Client: How does a nanobody grip a helical surface where leucines and an aromatic tryptophan lie beside charged arginines? My target is an HTH lysR-type domain-containing protein from Enterobacterales.

Target sequence: MKRPDYRTLQALDAVIRERGFERAAQKLCITQSAVSQRIKQLENMFGQPLLVRTVPPRPTEQGQKLLALLRRLNCWRKSGWAMNKPARRRCCCRWR

Starting nanobody: QVQLQESGGGLVQPGGSLRLSCIASGRTDGIDISGWFRQVPGKERTFVSGILWIFGITYYVNSVKGRFTISRDRAKNTVYLQMNSLKPEDTAVYYCAAFHAEDDADYWGQGTQVTVSS

Predicted complex (target, then binder):
Amino acid sequence: MKRPDYRTLQALDAVIRERGFERAAQKLCITQSAVSQRIKQLENMFGQPLLVRTVPPRPTEQGQKLLALLRRLNCWRKSGWAMNKPARRRCCCRWR
Amino acid sequence: QVQLQESGGGLVQPGGSLRLSCIASGRTDGIDISGWFRQVPGKERTFVSGILWIFGITYYVNSVKGRFTISRDRAKNTVYLQMNSLKPEDTAVYYCAAFHAEDDADYWGQGTQVTVSS
């Protein structure tokens, strides 16, 4: 099965948040080439670029959409509460 | 807007298998993420697995990784959870969830009981 998993999304997010491939690799405790491979795998599945290699790297429009979905999935991963409060438009990971 | 209906729960022995289904109806072309949660009586509903519809990117919590497989059938608007090597600890009500990004809202099914007991 060639489908990328959650780690490929994490790599994209880390490159944007850490403003670089080297810092993303350090944050994820993997090599820069592994970060690049994960992002390339994701872009191959998407069929188009998900980031622009400016300084710092920036997401494309499609990269932004995918990162928004990752944020929602992260809220689900951490959710044990607020199932019946969707109108609170904030990420559930901030609840207590 | 979006209605979800689970099926496939039941009673199974430890080590057995079940396949849950979640059929979506309504405004289904805007569903971006589907997933499964489970709830044990007296405890909060917890995340089990998720899938991004457009790419098939999956996530599993550690306790089910390698045993459970989430998948989707776009033509049928259905999400599946194949549960193998079931343990008594997997006993719970399983809920299907869908995130509709345009609505900025989660939708939920009614739940299906899974019981793993010898």

Consultant: It has to cover the oily side chains while leaving the charged ones a partner or access to water. Every structure and outcome here is computed, reflecting predicted interface quality with no experiment behind it. Numbering is sequential along each chain, not by an antibody scheme.

At the start, binder Ile33 in CDR1 and Phe99 in CDR3 lie against target Leu69, Arg72 and Trp76. Framework Phe37 and Phe47 also meet that tryptophan, and binder Asp106 forms a salt bridge with target Arg72. CDR2 reaches target Phe46 and the region around Tyr6.

Client: Say whether D32N/L52A raises predicted binding.

Consultant: It doesn't; it lowers it. Binder Asp32 in CDR1 and Leu52 in CDR2 both start against target Leu69, and the variant has no reliable placement. Alanine may leave that leucine poorly covered, but a charge disappears too, so I can't blame either change alone.

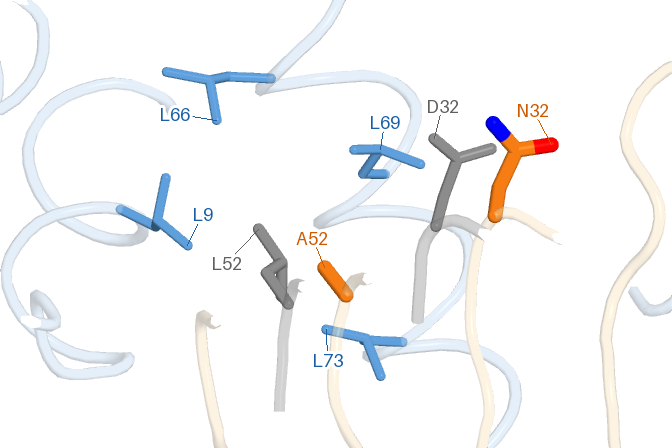
D32N/L52A near target Leu9, Leu66, Leu69 and Leu73, with old side chains gray, new ones orange and target residues blue. Only one of the repeated predictions is pictured each time, with dashes for its possible hydrogen bonds; a bond that most other predictions lack is treated as absent in the text.

Client: I need a binder at least as good as the starting design. Does L52R/F55W clear that bar?

Consultant: No, it is predicted to fall far short, with no dependable pose. In the original CDR2, Leu52 meets target Leu69, and Phe55 meets target Phe46 and Leu66. Putting a charge among leucines could be costly, as could fitting in a larger ring.

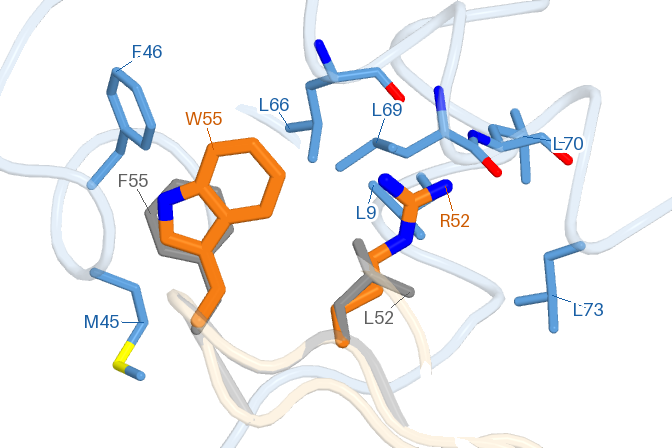
L52R/F55W laid onto the earlier design's pose, near target Phe46, Leu66 and Leu69.

Client: Does the D32S variant hold the target more tightly in the model?

Consultant: Seemingly not; its predicted grip stays similar. Serine rests against target Leu69 as aspartate does, suggesting that this contact needs no negative charge. The starting design stays.

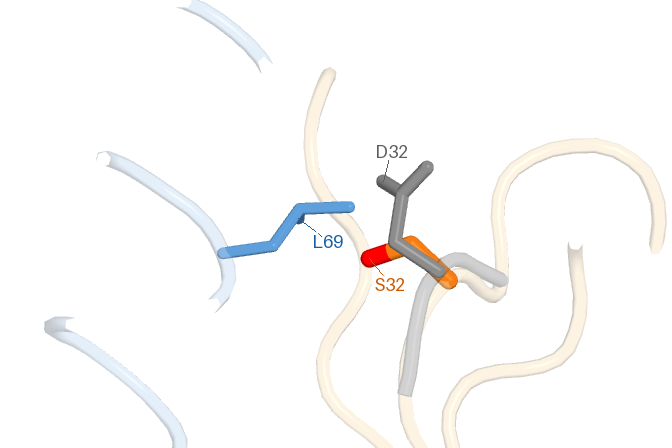
D32S beside target Leu69.

Client: Tell me whether F55I/Y59N raises predicted binding.

Consultant: It does, making this the best design so far. Both smaller CDR2 residues keep their predecessors' partners: Ile55 lies against target Phe46 and Leu66, while Asn59 meets target Tyr6 and Arg77 and retains the hydrogen bond to Arg77. Elsewhere, framework Glu44 gains a hydrogen bond to the backbone of target Gly80, and binder Ile57 reaches target Tyr6. Less bulk may let the nanobody settle better, though the changes' separate contributions are unknown.

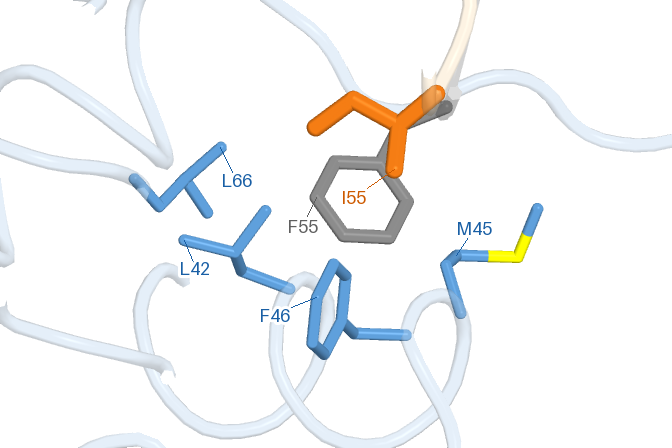
F55I near target Leu42, Met45, Phe46 and Leu66.

Client: Is N59R/D104N at least as good as that new design?

Consultant: Yes, it roughly matches it in the predictions, but isn't carried forward. Binder Arg59 hydrogen-bonds to target Tyr6 instead of Arg77 and adds contact with target Leu73. Its positive charge sits near target Arg77, which may offset any gain. In CDR3, position 104 goes from grazing target Arg72, Ala87 and Arg88 to resting against Trp95.

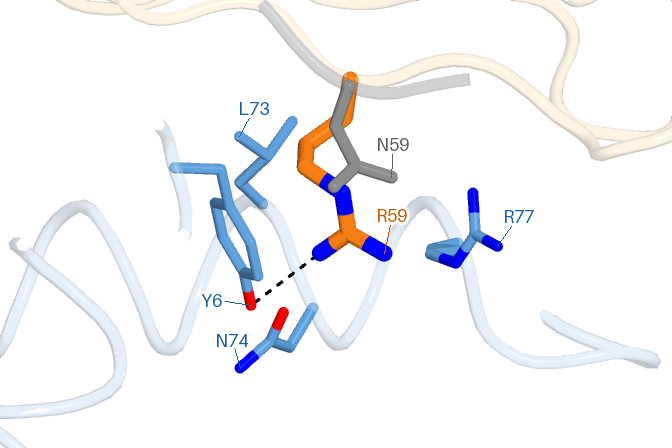
N59R among target Tyr6, Leu73, Asn74 and Arg77.

Client: Does I33F/A105G tighten the modelled grip?

Consultant: Seemingly not; the predicted grip loosens sharply. Binder Phe33 meets target Leu69, Arg72, Leu73 and Trp76, just as isoleucine does, while Gly105 in CDR3 loses alanine's faint touch on target Arg72. Binder Ile57 exchanges target Tyr6 for Met45, and the hydrogen bond from binder Glu44 disappears. The ring may shift the binder, or glycine may make the loop too flexible.

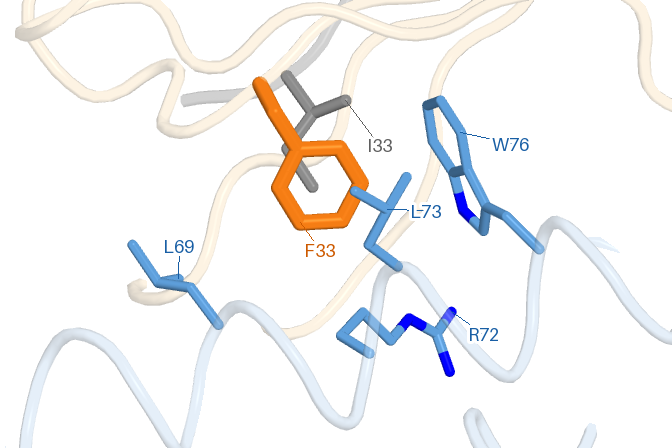
I33F against target Leu69, Arg72, Leu73 and Trp76.

Client: Say whether I55T raises computed binding.

Consultant: It does, and it joins the best design so far. This CDR2 residue keeps target Phe46 and trades Leu66 for Met45. Threonine is branched like isoleucine but smaller and partly polar, which may suit a partly exposed spot beside the hydrophobic patch.

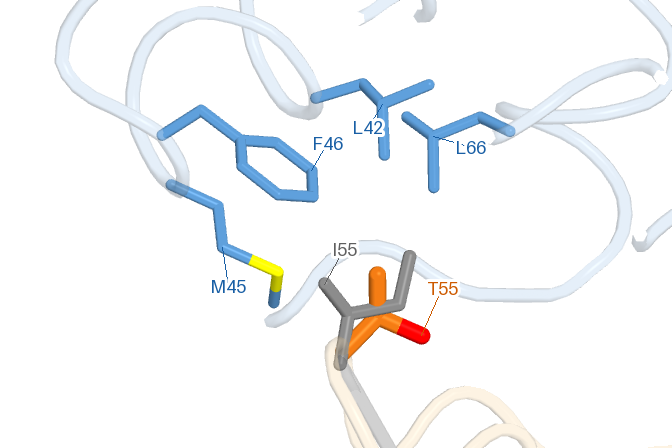
I55T near target Met45, Phe46 and Leu66.

Client: With Thr55 in place, I need something at least as good. Does G35A qualify?

Consultant: No, its predicted binding falls far short. Gly35 in CDR1 only brushes target Trp76, whereas alanine presses against it. An added contact need not help: the methyl group may take space the tryptophan needs to nestle into the binder.

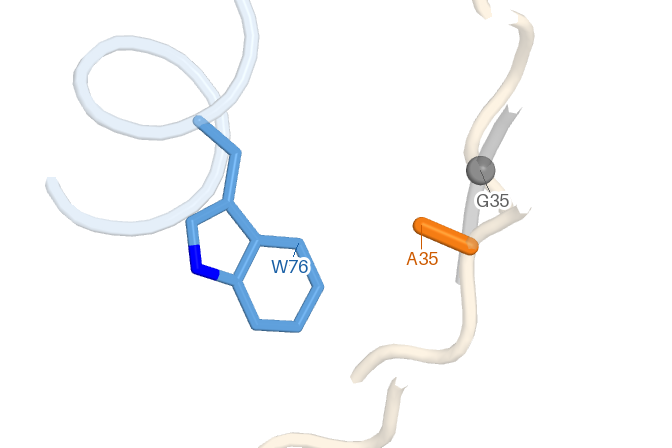
G35A beside target Trp76.

Client: Is the S34L/D106S variant expected to hold on more tightly?

Consultant: Seemingly not; its predicted hold is much weaker, and its pose is uncertain. Ser34 in CDR1 originally just skims target Trp76. Asp106 in CDR3 lies against that tryptophan, hydrogen-bonds to it and pairs with target Arg72. Serine cannot supply that salt bridge, a plausible cause, although the bulkier Leu34 in the binder may contribute.

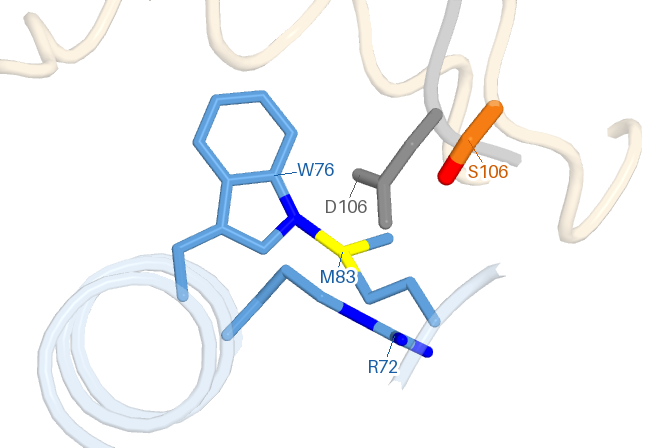
D106S near target Arg72, Trp76 and Met83.

Client: Does D32Y raise predicted binding?

Consultant: It doesn't; it lowers it greatly. Tyrosine meets target Leu69 as aspartate does, so the contacts don't explain the drop. Since serine is tolerated at this CDR1 position, bulk is a likelier problem than lost charge.

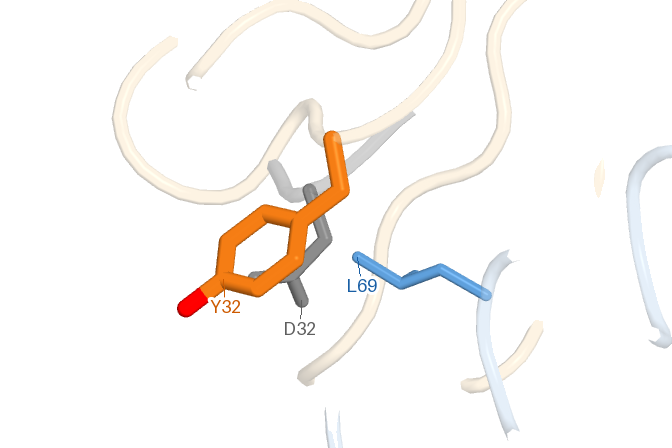
D32Y beside target Leu69.

Client: Does L52M meet the standard of the best design so far?

Consultant: Yes, it about matches it in predicted binding. Binder Leu52 by now only grazes target Leu9, Leu69 and Leu73, while methionine makes fuller contact with Leu9, Leu69 and Leu70. A flexible hydrophobic chain seems to suit these leucines, but brings no clear gain, so Leu52 stays in the binder.

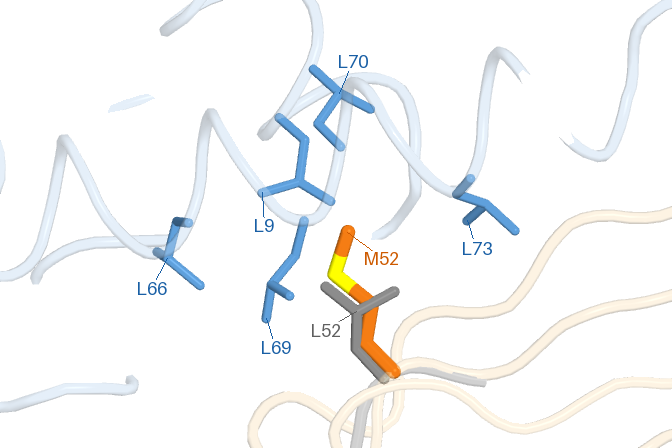
L52M among target Leu9, Leu69, Leu70 and Leu73.

Client: Does G35D give a firmer modelled hold?

Consultant: Seemingly not; the predicted hold is far looser, and no trustworthy pose emerges. Where glycine scarcely touches target Trp76, aspartate would add both volume and a charge that is costly to bury. Given alanine's result, volume alone may be enough to hurt.

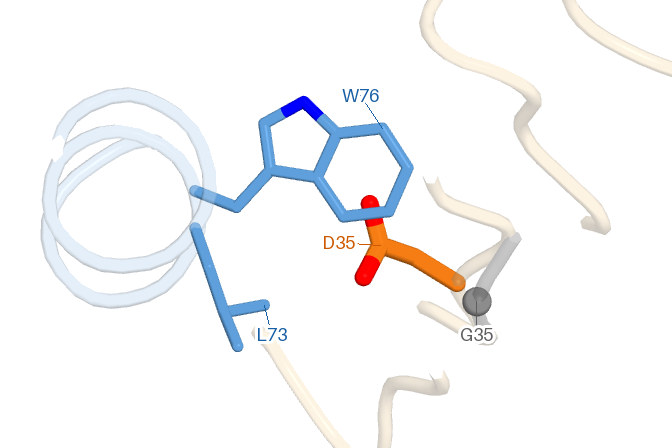
G35D laid onto the earlier design's pose, near target Leu73 and Trp76.

Client: Say whether A101L raises expected binding.

Consultant: It does, and this becomes the best design so far. Ala101 in CDR3 hardly reaches target Leu69, whereas leucine lies against both Leu69 and Lys65. The longer side chain probably covers available hydrophobic surface, which can include the carbon stem of a lysine.

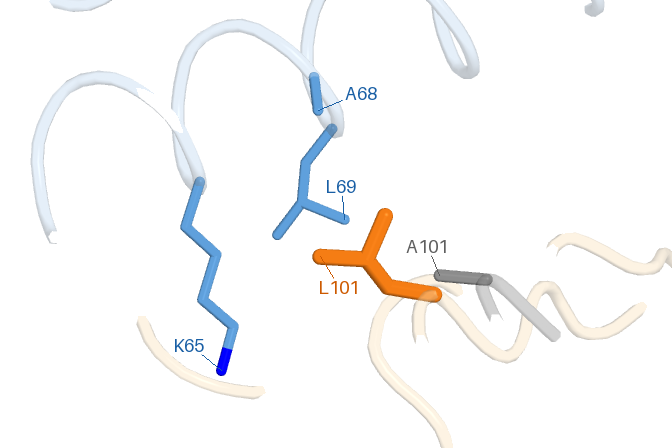
A101L near target Lys65, Ala68 and Leu69.

Client: That sets the bar now. Does T55I/A105I clear it?

Consultant: No, it is predicted to fall short. Binder Ile55 keeps target Phe46 but loses threonine's contact with Met45. Binder Ile105 only brushes target Arg72, where alanine has no stable partner. The result fits the earlier preference for threonine at 55, though A105I may also matter.

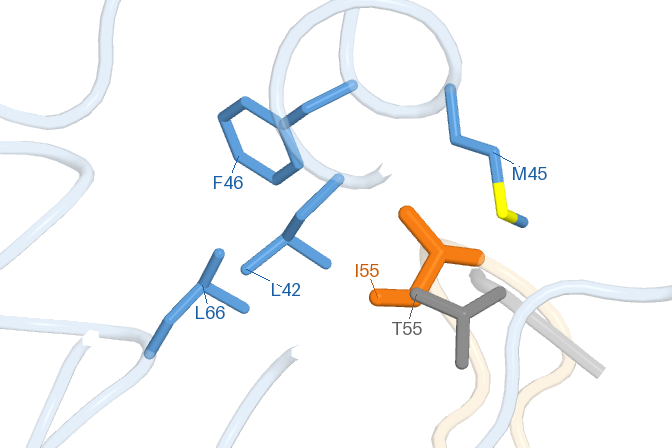
T55I near target Met45, Phe46 and Leu66.

Client: Does the I54V/F99N variant grip more tightly in the model?

Consultant: Seemingly not; its predicted grip loosens. Val54 in CDR2 keeps isoleucine's contact with target Phe46. Asn99 in CDR3 keeps target Arg72 and Trp76 but loses Leu69. Binder Leu52 gains contact with target Leu69, and binder Leu101 with target Ala68, without making up the difference. I suspect the missing aromatic ring, but the changes aren't separated.

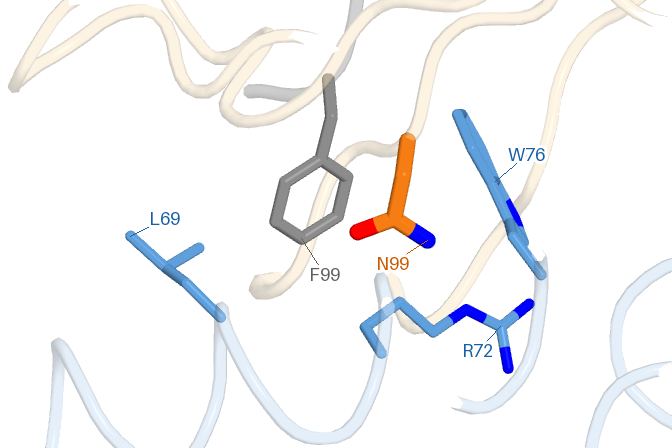
F99N near target Leu69, Arg72 and Trp76.

Client: Tell me whether A98W raises computed binding.

Consultant: It doesn't; it lowers it. This CDR3 position makes only glancing contact with target Trp76 as either residue, and binder Asp32 loses its contact with target Leu69. The large ring may disturb the neighbouring loops while adding little to the interface.

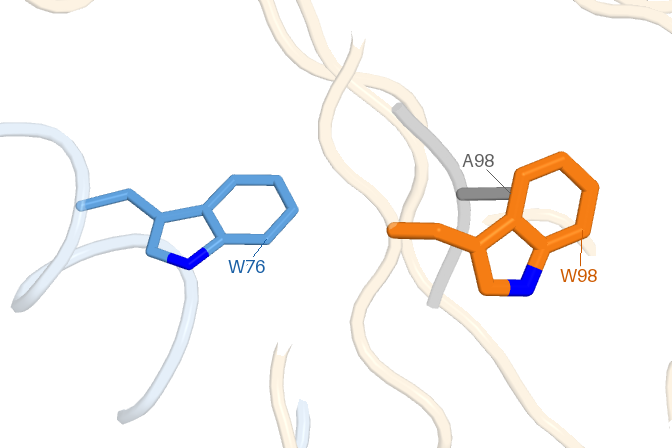
A98W near target Trp76.

Client: I need at least a match for the best design so far. Does I33L deliver?

Consultant: Yes, it is about level in the predictions, though it isn't adopted. In CDR1, leucine keeps target Arg72, Leu73 and Trp76 while giving up Leu69. An aliphatic side chain of the same size apparently serves about as well.

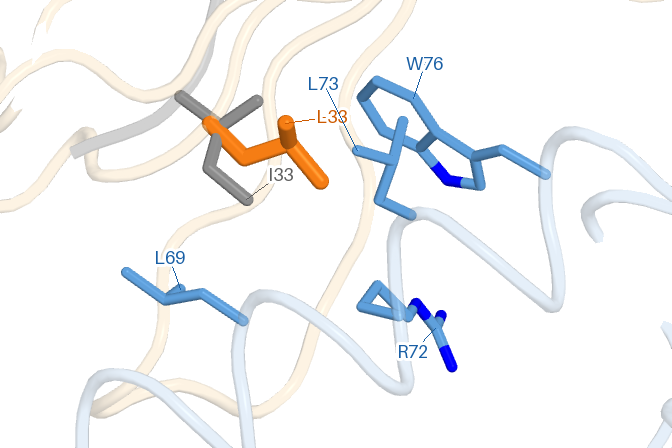
I33L near target Leu69, Arg72, Leu73 and Trp76.

Client: Is L52W predicted to hold the target more tightly?

Consultant: Seemingly not; its modelled grip loosens greatly. Leucine lightly touches target Leu9, Leu69 and Leu73, while the tryptophan variant has no reliable placement. Since methionine is tolerated, this part of CDR2 probably has room for a flexible chain but not a broad, rigid ring.

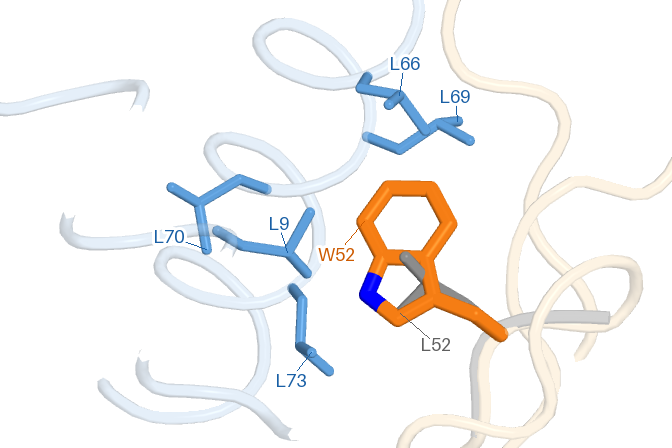
L52W laid onto the earlier design's pose, among target Leu9, Leu66, Leu69, Leu70 and Leu73.

Client: Which design comes out best overall?

Consultant: The one carrying F55T/Y59N/A101L. Its predicted binding is far better than the starting design's, with moderate confidence in the interface. In this model, binder Asp32 also forms a salt bridge with target Lys65.

Final sequence: QVQLQESGGGLVQPGGSLRLSCIASGRTDGIDISGWFRQVPGKERTFVSGILWITGITNYVNSVKGRFTISRDRAKNTVYLQMNSLKPEDTAVYYCAAFHLEDDADYWGQGTQVTVSS

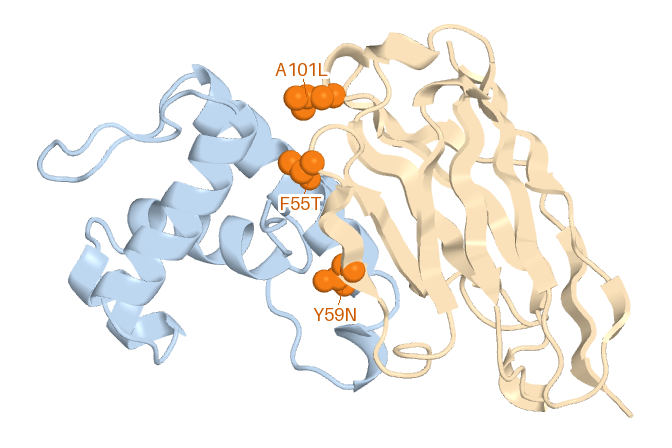
The whole final complex, with the target pale blue, the binder pale orange and the F55T/Y59N/A101L side chains as orange spheres.

Client: What does this target want from a binder?

Consultant: The predictions favor a close hydrophobic fit over target Leu69, Leu73 and Trp76. On the binder, that means isoleucine or leucine at 33, the retained phenylalanines at 37, 47 and 99, and leucine at 101 extending toward target Lys65. Binder Gly35 appears to leave necessary room for the tryptophan, and Asp106 looks worth keeping as the partner of target Arg72.

In CDR2 they favor moderate size: leucine or methionine at 52, threonine at 55 beside target Met45 and Phe46, and Ile57 against target Tyr6 and Leu9. Asparagine at binder position 59 supplies a hydrogen bond to target Arg77, though its own benefit isn't isolated.

They argue against alanine or aspartate at binder position 35 and large aromatic rings at 32, 52 and 98. With less certainty, because those changes come paired, they also discourage phenylalanine at 33, alanine or arginine at 52, and giving up the ring at 99 or the charge at 106.